Engineer: The target is a DUF3019 domain-containing protein from Gammaproteobacteria: MKNKYQFIFSIFLLSILQASIAAGQDHKGSITLSLKPKECVVFKEGDKCYASVKVKWSASESNAICLFRNPGGVKLECWSGVSDGRFSEDLVMEEPVDYYLANAGDSEILIKQTLTLSWVYEKSSRPEQTWRIF

The starting binder is a nanobody: QVQLVESGGGSVQAGGSLRLSCAASGYTDQITSIAWFRQAPGKGDERVAVIIIGIGDTNYADSVKGRFTISQDNAKNTVYLQMNSLKPEDTALYYCASISYDDDGPVRINWGQGTQVTVSS

A model of the two together, with the target as the first chain:
């Protein structure tokens, strides 16, 4: 009879607290960017669209950030030492416009929102009911 | 809710002139643009002219450029279509439409019922 293997294995039950990120976003999940309006509407494709745009942002931390507009990468406004901000402009647009926030230091894009461009399609030979476009 | 009422339609001989009116009521401060459309017998709808209320920019269909002029009188909440050098091809139901935005940004489109224009040769 050969009992070669008598090992006392000390089983350390490591209670691994799963550092699962279940509720919190620890990257950019606490930043918001909103546009009013979200959509610029024209009657006919090819018409220029005028928008009085209001931009609002908020963040859980205060950072040095800048607001930009595409196309063109136009720098609109920068903030430091604050956790929210507002900007407004009048815009004449012929294509969709992106607004985005980026870190002032490394230019990392944090969040983007698009002001879309849409037009009313003719669907009949008669005036249609009032629509809502969201 | 914006309401639009057209007037000024009628019959005219070719080469003549008419002025259409589009009277707006309701939440007129929310209106950003007004357009004139027309529907001729057996044809689809055509956007004839548009005005952007805030800045006054205009655009026209190629078929009416140089003959038609859109204008506004904000004191009366009224948009006009001056139609000169009328042709039989301009015979149509003319109606206006508005684009407006609520405070939270929903888009609302309203249509008038229209006024008939008849151009005889």
């Amino acid at each position: 009879m050969k009992n070669k293997y008598q090992f006392i294995f000390s089983i350390f039950l490591l209670s691994i607290l799963q550092a699962s990120i279940a509720a919190g976003q620890d990257h950019k999940g606490s930043i918001t960017l909103s546009l009013k309006p979200k959509e610029c509407v024209v009657f006919k494709e090819g018409d220029k669209c005028y928008a009085s745009v209001k931009v609002k942002w908020s963040a859980s931390e205060s950072n040095a950030i800048c607001l930009f507009r595409n196309p063109g990468g136009v720098k609109l406004e920068c903030w430091s030492g604050v956790s929210d901000g507002r900007f407004s402009e009048d815009l004449v647009m012929e294509e969709p416009v992106d607004y985005y926030l980026a870190n002032a230091g490394d230019s990392e894009i944090l969040i983007k929102q698009t002001l879309t461009l849409s037009w009313v399609y003719e669907k009949s030979s008669r005036p249609e009911q009032t629509w809502r476009i969201f | 809710q914006v309401q639009l009422v057209e007037s000024g339609g009628g019959s005219v001989q070719a080469g003549g002139s008419l002025r259409l009116s589009c009277a707006a009521s309701g939440y007129t401060d929310q209106i950003t643009s007004i357009a004139w459309f027309r529907q001729a017998p057996g044809k689809g709808d055509e956007r004839v002219a548009v005005i952007i209320i805030g800045i006054g920019d205009t655009n026209y269909a190629d078929s009416v450029k140089g003959r038609f002029t859109i204008s506004q009188d904000n004191a009366k909440n009224t948009v006009y279509l001056q139609m000169n050098s009328l042709k039989p091809e301009d015979t149509a139901l003319y109606y206006c439409a508005s684009i407006s935005y609520d405070d939270d940004g929903p888009v609302r489109i309203n249509w008038g019922q229209g006024t008939q224009v008849t151009v005889s040769s």

How does it sit?

Analyst: All structures and binding effects here are computed predictions, not laboratory measurements. Numbering is sequential along each chain, not an antibody scheme.

The binder's Ala35, Phe37, Val50, Ala97 and Ile99 surround target Phe43. In CDR2, Ile52 and Ile55 rest against target Tyr50, while CDR3 covers target Pro37, Val41 and Val120. Framework Arg47 forms a salt bridge with target Asp47.

Engineer: Asn59 in CDR2 hydrogen-bonds to target Asp47. Could N59H boost affinity?

Analyst: No, it is predicted to reduce binding. His59 only grazes Asp47, probably because the bulkier ring cannot place its donor where the amide does. The starting design remains the parent sequence.

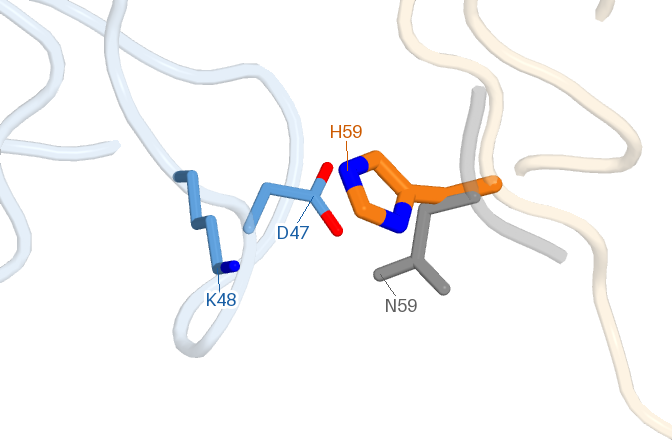
N59H near target Asp47 and Lys48, with the old side chain gray, the new one orange and target residues blue. Each close-up shows one of several predicted models, with close polar atoms joined by dashes; only those that persist from model to model count as bonds in the text.

Engineer: Gly54 and Asp57 in CDR2 have no stable target contacts. What do G54P and D57E do together?

Analyst: They tighten the predicted interaction, and this variant becomes the parent sequence. Pro54 lies against target Tyr50, and Glu57 forms a salt bridge with target Lys48. Proline may stiffen the loop and offer a nonpolar surface, while glutamate reaches farther than aspartate, but this variant alone cannot divide the credit.

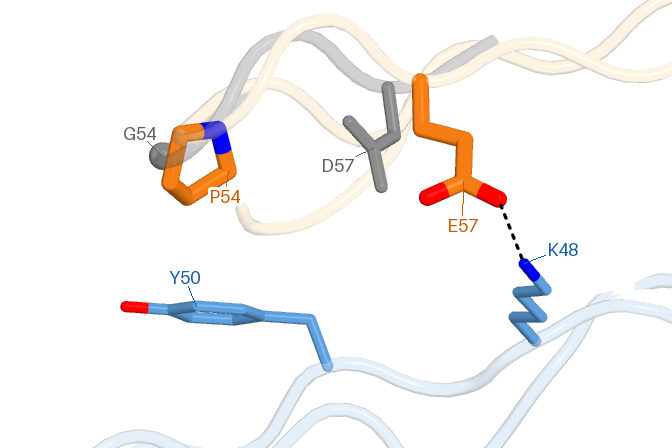
G54P and D57E with target Lys48 and Tyr50.

Engineer: Val107 in CDR3 touches target Val41. Would V107P make a stronger or weaker binder?

Analyst: Neither; predicted binding is comparable. Proline keeps that contact, so either small nonpolar residue seems adequate. The parent sequence keeps valine.

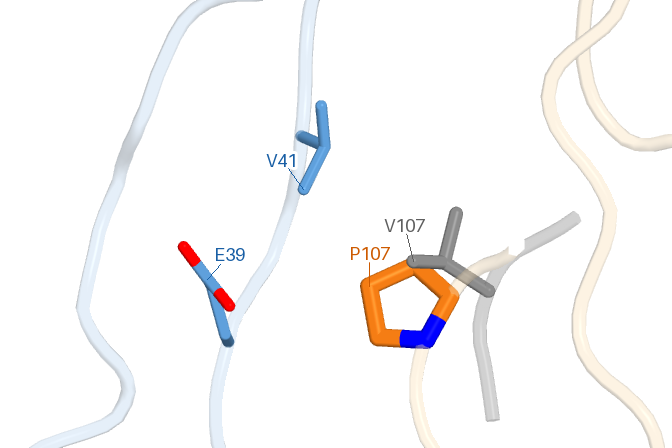
V107P with target Glu39 and Val41.

Engineer: Ser33 in CDR1 just brushes target Phe43. What consequence does S33T have?

Analyst: Essentially none for modelled binding, so it is not kept. Thr33 now meets Phe43, but binder Val50 loses its contact with that ring, which may even things out.

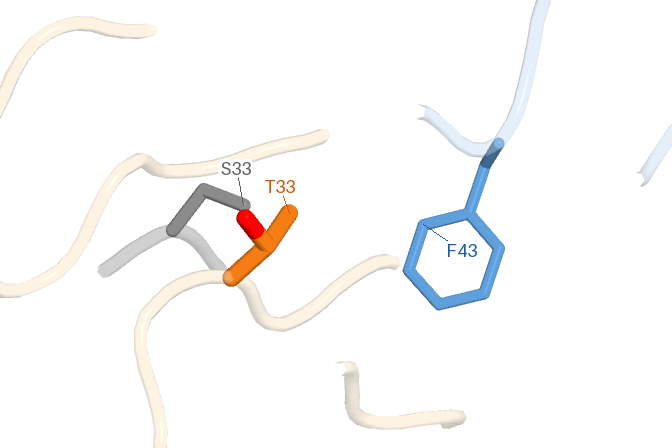
S33T beside target Phe43.

Engineer: Pro106 in CDR3 touches target Phe134 in the starting design but has no steady partner in the parent sequence. With P106E, would the binder hold on more firmly?

Analyst: Yes, more firmly in the prediction, and P106E joins the parent sequence. Glu106 has no steady partner either. A backbone hydrogen bond appears between binder Gln113 and target Arg126, but the contacts do not clearly explain the gain.

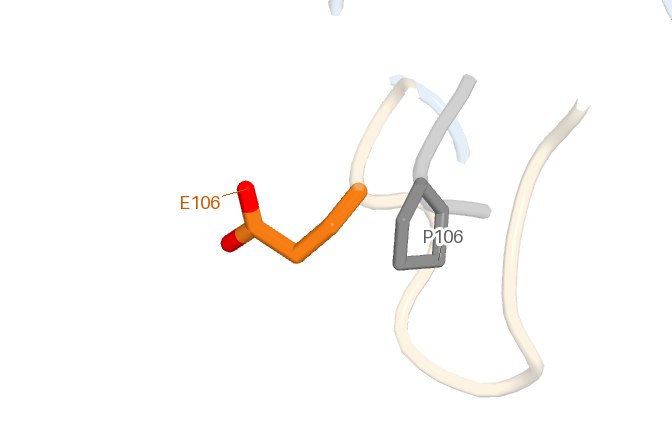
P106E, with no target residue close enough to draw.

Engineer: Ile52 in CDR2 sits against target Lys48 and Tyr50. Would I52Y hurt how the binder sticks?

Analyst: Yes, it is predicted to hurt, so isoleucine stays. Tyr52 still touches Tyr50 and hydrogen-bonds to the Lys48 backbone, and binder Asp103 gains a backbone hydrogen bond with target Lys36. However, binder Thr32 and Pro54 come away from Tyr50, and Glu57 loses its salt bridge. The large ring probably disrupts its neighbours' fit.

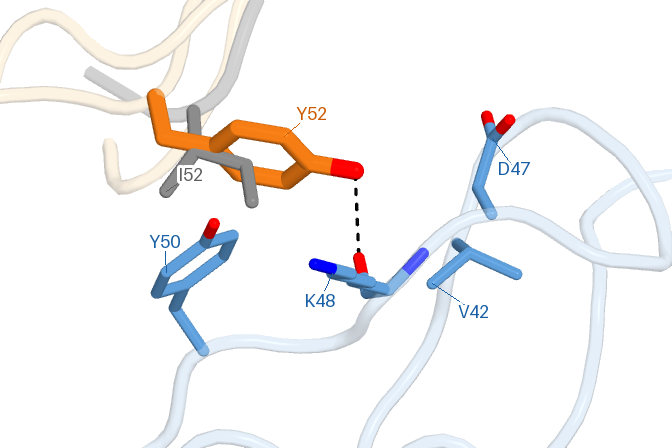
I52Y with target Val42, Asp47, Lys48 and Tyr50.

Engineer: Ala97 in CDR3 contacts target Phe43. Could A97L boost binding?

Analyst: No, binding is expected to stay level, and alanine stays. Leu97 keeps Phe43 and reaches target Trp131, as does binder Trp111. But the pose shifts, and binder Tyr95 and Gln113 let go of target Arg126. The extra bulk seems merely to trade contacts.

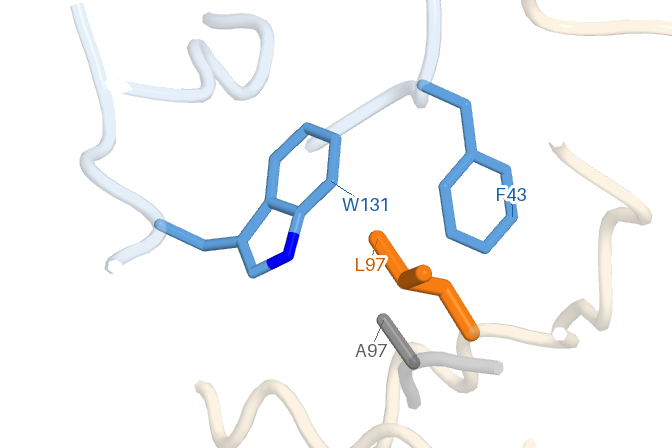
A97L with target Phe43 and Trp131.

Engineer: Binder Glu57 lies along target Lys48 and pairs with its charge. What does reverting it with E57D do?

Analyst: Nothing notable; the predicted interaction holds. Asp57 has no lasting contact, the pose shifts, and binder Gln113 loses its bond to target Arg126. The salt bridge therefore looks dispensable, pointing to G54P as the likelier source of the earlier paired gain. The parent sequence retains Glu57.

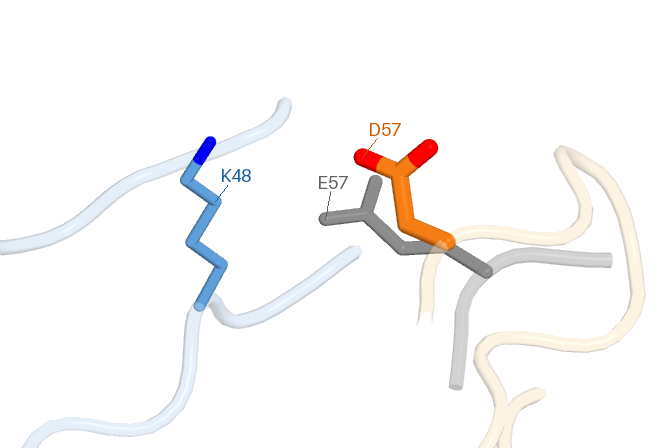
E57D beside target Lys48.

Engineer: Ile99 in CDR3 spans target Val41, Val42 and Phe43. Is the I99V variant stronger or weaker?

Analyst: Neither, by prediction, and it is not carried forward. The shorter Val99 loses Val42 but keeps the other two, which may suffice. Target Arg126 gains a salt bridge with binder Asp45 and loses its bond to binder Gln113.

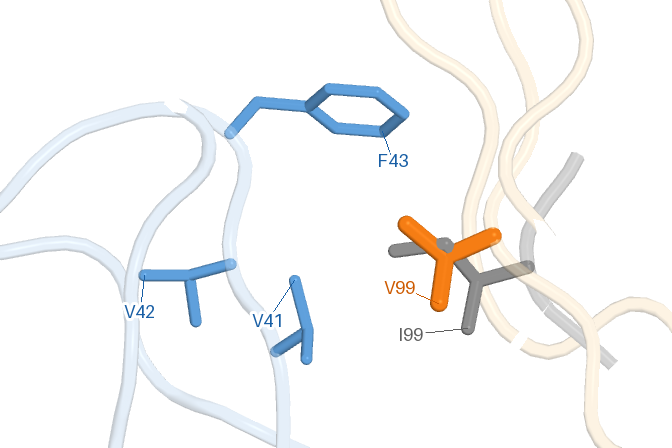
I99V with target Val41, Val42 and Phe43.

Engineer: Ile34 in CDR1 hardly reaches target Phe43. What follows from I34M?

Analyst: Computed binding is about the same, and the parent sequence stands. Methionine also only skims Phe43, so this side chain probably contributes little to the interface.

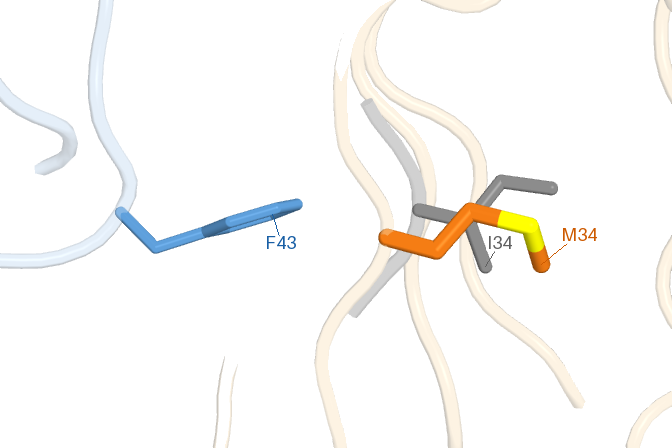
I34M near target Phe43.

Engineer: In CDR3, Ser98 grazes target Phe43, while Tyr101 rests on target Pro37 and hydrogen-bonds to the backbone of target Val41. Would S98F with Y101Q give a firmer hold?

Analyst: No, the predicted hold is far weaker, and neither edit is kept. Phe98 still only grazes Phe43, and Gln101 keeps Pro37 but lacks the hydrogen bond. Binder Ser33 gains contact with Phe43 as binder Val50 loses it, and binder Thr32 leaves target Tyr50. Losing tyrosine's ring and reach may be costly, or phenylalanine may distort the loop's base; the two cannot be separated here.

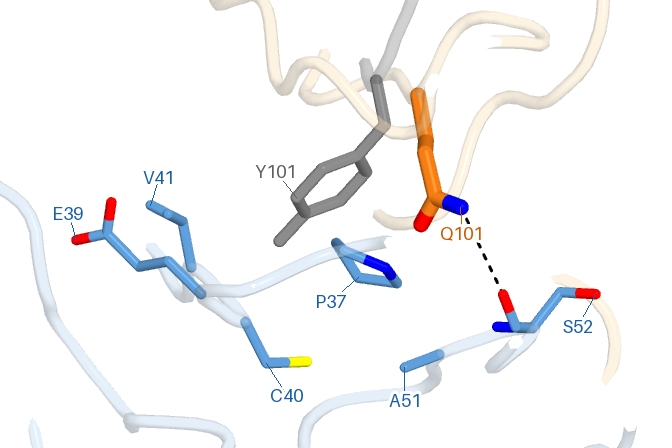
Y101Q with target Pro37, Glu39, Cys40, Val41, Ala51 and Ser52.

Engineer: Binder Ile52 touches target Lys48 and Tyr50, and binder Pro54 also meets Tyr50. Would I52N with P54S hurt?

Analyst: Yes, the pair is predicted to hurt and is dropped. Asn52 keeps only Tyr50, and Ser54 has no steady contact. Binder Thr32 also loses Tyr50, although Glu57 now touches and hydrogen-bonds to it. Small polar residues probably cover the aromatic ring less well, but either edit could be responsible.

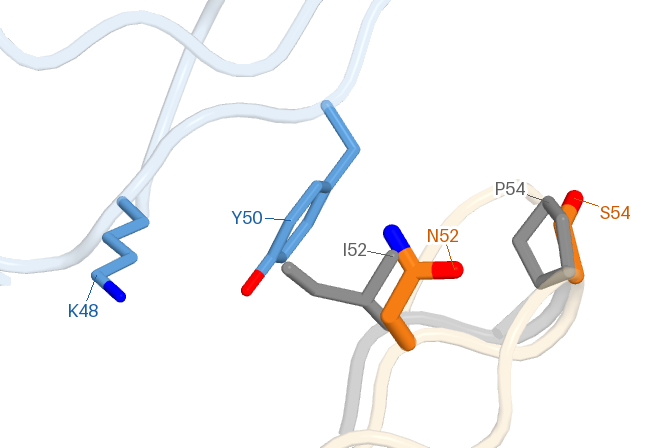
I52N and P54S with target Lys48 and Tyr50.

Engineer: Asp104 in CDR3 makes marginal contact with target Lys36. Could D104N boost affinity?

Analyst: No, modelled binding stays level, so the parent sequence is unchanged. Asn104 remains marginal, while binder Asp103 gains a backbone hydrogen bond with Lys36. The charge at position 104 seems to matter little.

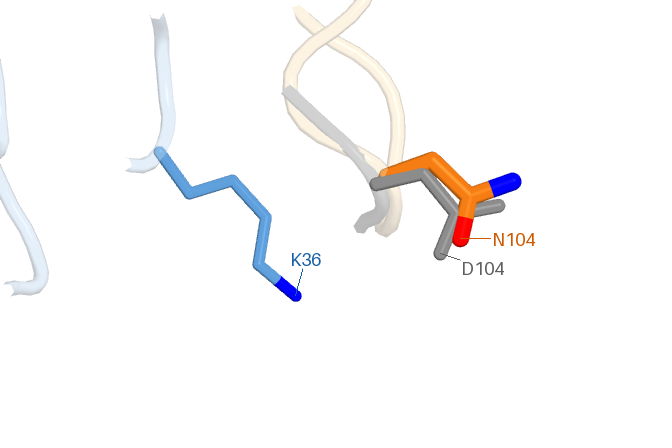
D104N near target Lys36, with the old binder laid onto the new pose.

Engineer: What does I52K do, given binder Ile52's contacts with target Lys48 and Tyr50?

Analyst: It greatly loosens the predicted interaction and is not kept. Lys52 touches Tyr50 and hydrogen-bonds to the Lys48 backbone, but the pose shifts. Binder Thr32 and Pro54 lose Tyr50, binder Glu57 swaps its salt bridge for a hydrogen bond to Tyr50, and binder Arg47 meets target Phe43. A positive charge beside Lys48 plausibly adds repulsion to the disturbed packing.

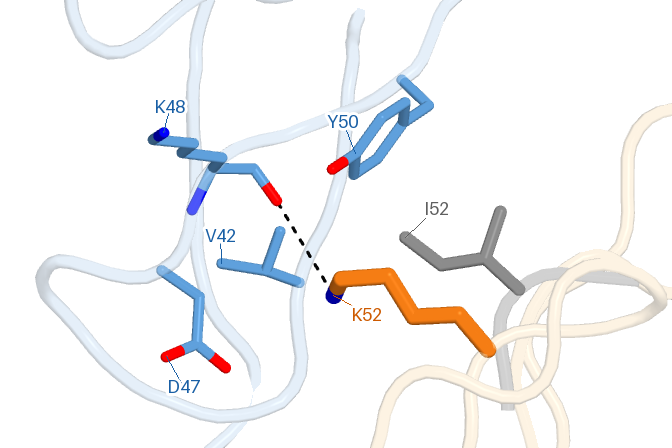
I52K with target Val42, Asp47, Lys48 and Tyr50.

Engineer: Binder Glu57 has both side-chain packing and a salt bridge with target Lys48. Would E57Y be stronger or weaker?

Analyst: Neither; the prediction is comparable, and glutamate stays. Tyr57 lies against Lys48 without pairing charges, and binder Trp111 gains contact with target Trp131. Again, the salt bridge appears optional.

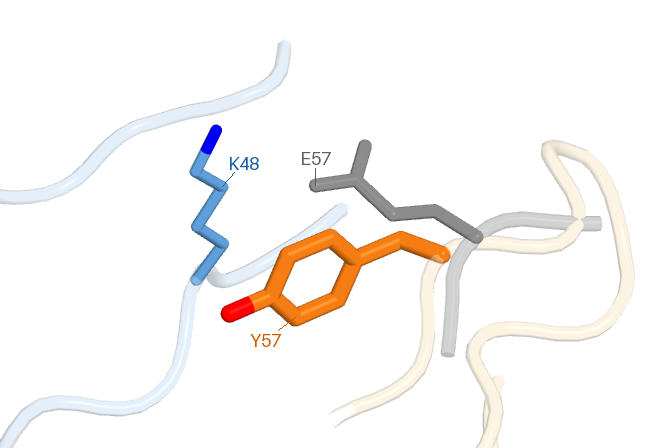
E57Y beside target Lys48.

Engineer: Which design is best overall?

Analyst: The one carrying G54P, D57E and P106E. It is predicted to bind far better than the start, with a confidently modelled interface: QVQLVESGGGSVQAGGSLRLSCAASGYTDQITSIAWFRQAPGKGDERVAVIIIPIGETNYADSVKGRFTISQDNAKNTVYLQMNSLKPEDTALYYCASISYDDDGEVRINWGQGTQVTVSS

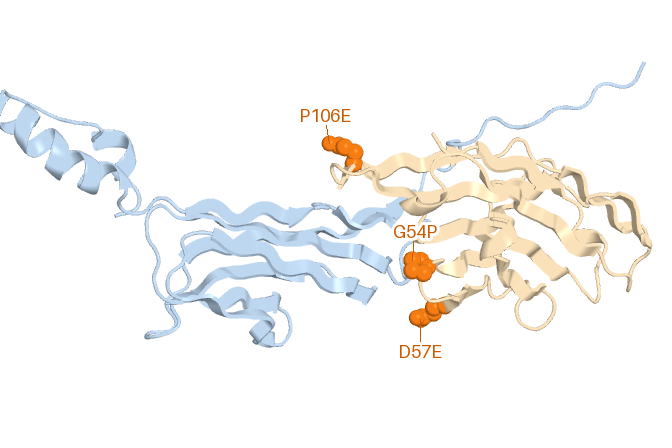
The final complex, with the target pale blue, the binder pale orange and side chains that differ from the start as orange spheres.

Engineer: What does this target want from a binder?

Analyst: The predictions favor nonpolar cover for target Phe43 and Tyr50. Binder Ala35, Phe37, Val50, Ala97 and Ile99 enclose Phe43, with leucine tolerated at 97 and valine at 99. Binder Thr32, Ile52, Pro54 and Ile55 meet Tyr50, where the preference is for branched, nonpolar isoleucine at 52 and probably proline at 54.

Elsewhere on the binder, they favor Asn59 for its hydrogen bond to target Asp47, and Glu106 for reasons that remain unclear. Small Ser98 is best kept together with Tyr101, which reaches the target backbone. Position 57 accepts glutamate, aspartate or tyrosine.

They disfavor tyrosine and especially lysine at 52, histidine at 59, and the pairs I52N with P54S and S98F with Y101Q. A new hydrogen bond does not appear to make up for disturbed packing around target Tyr50.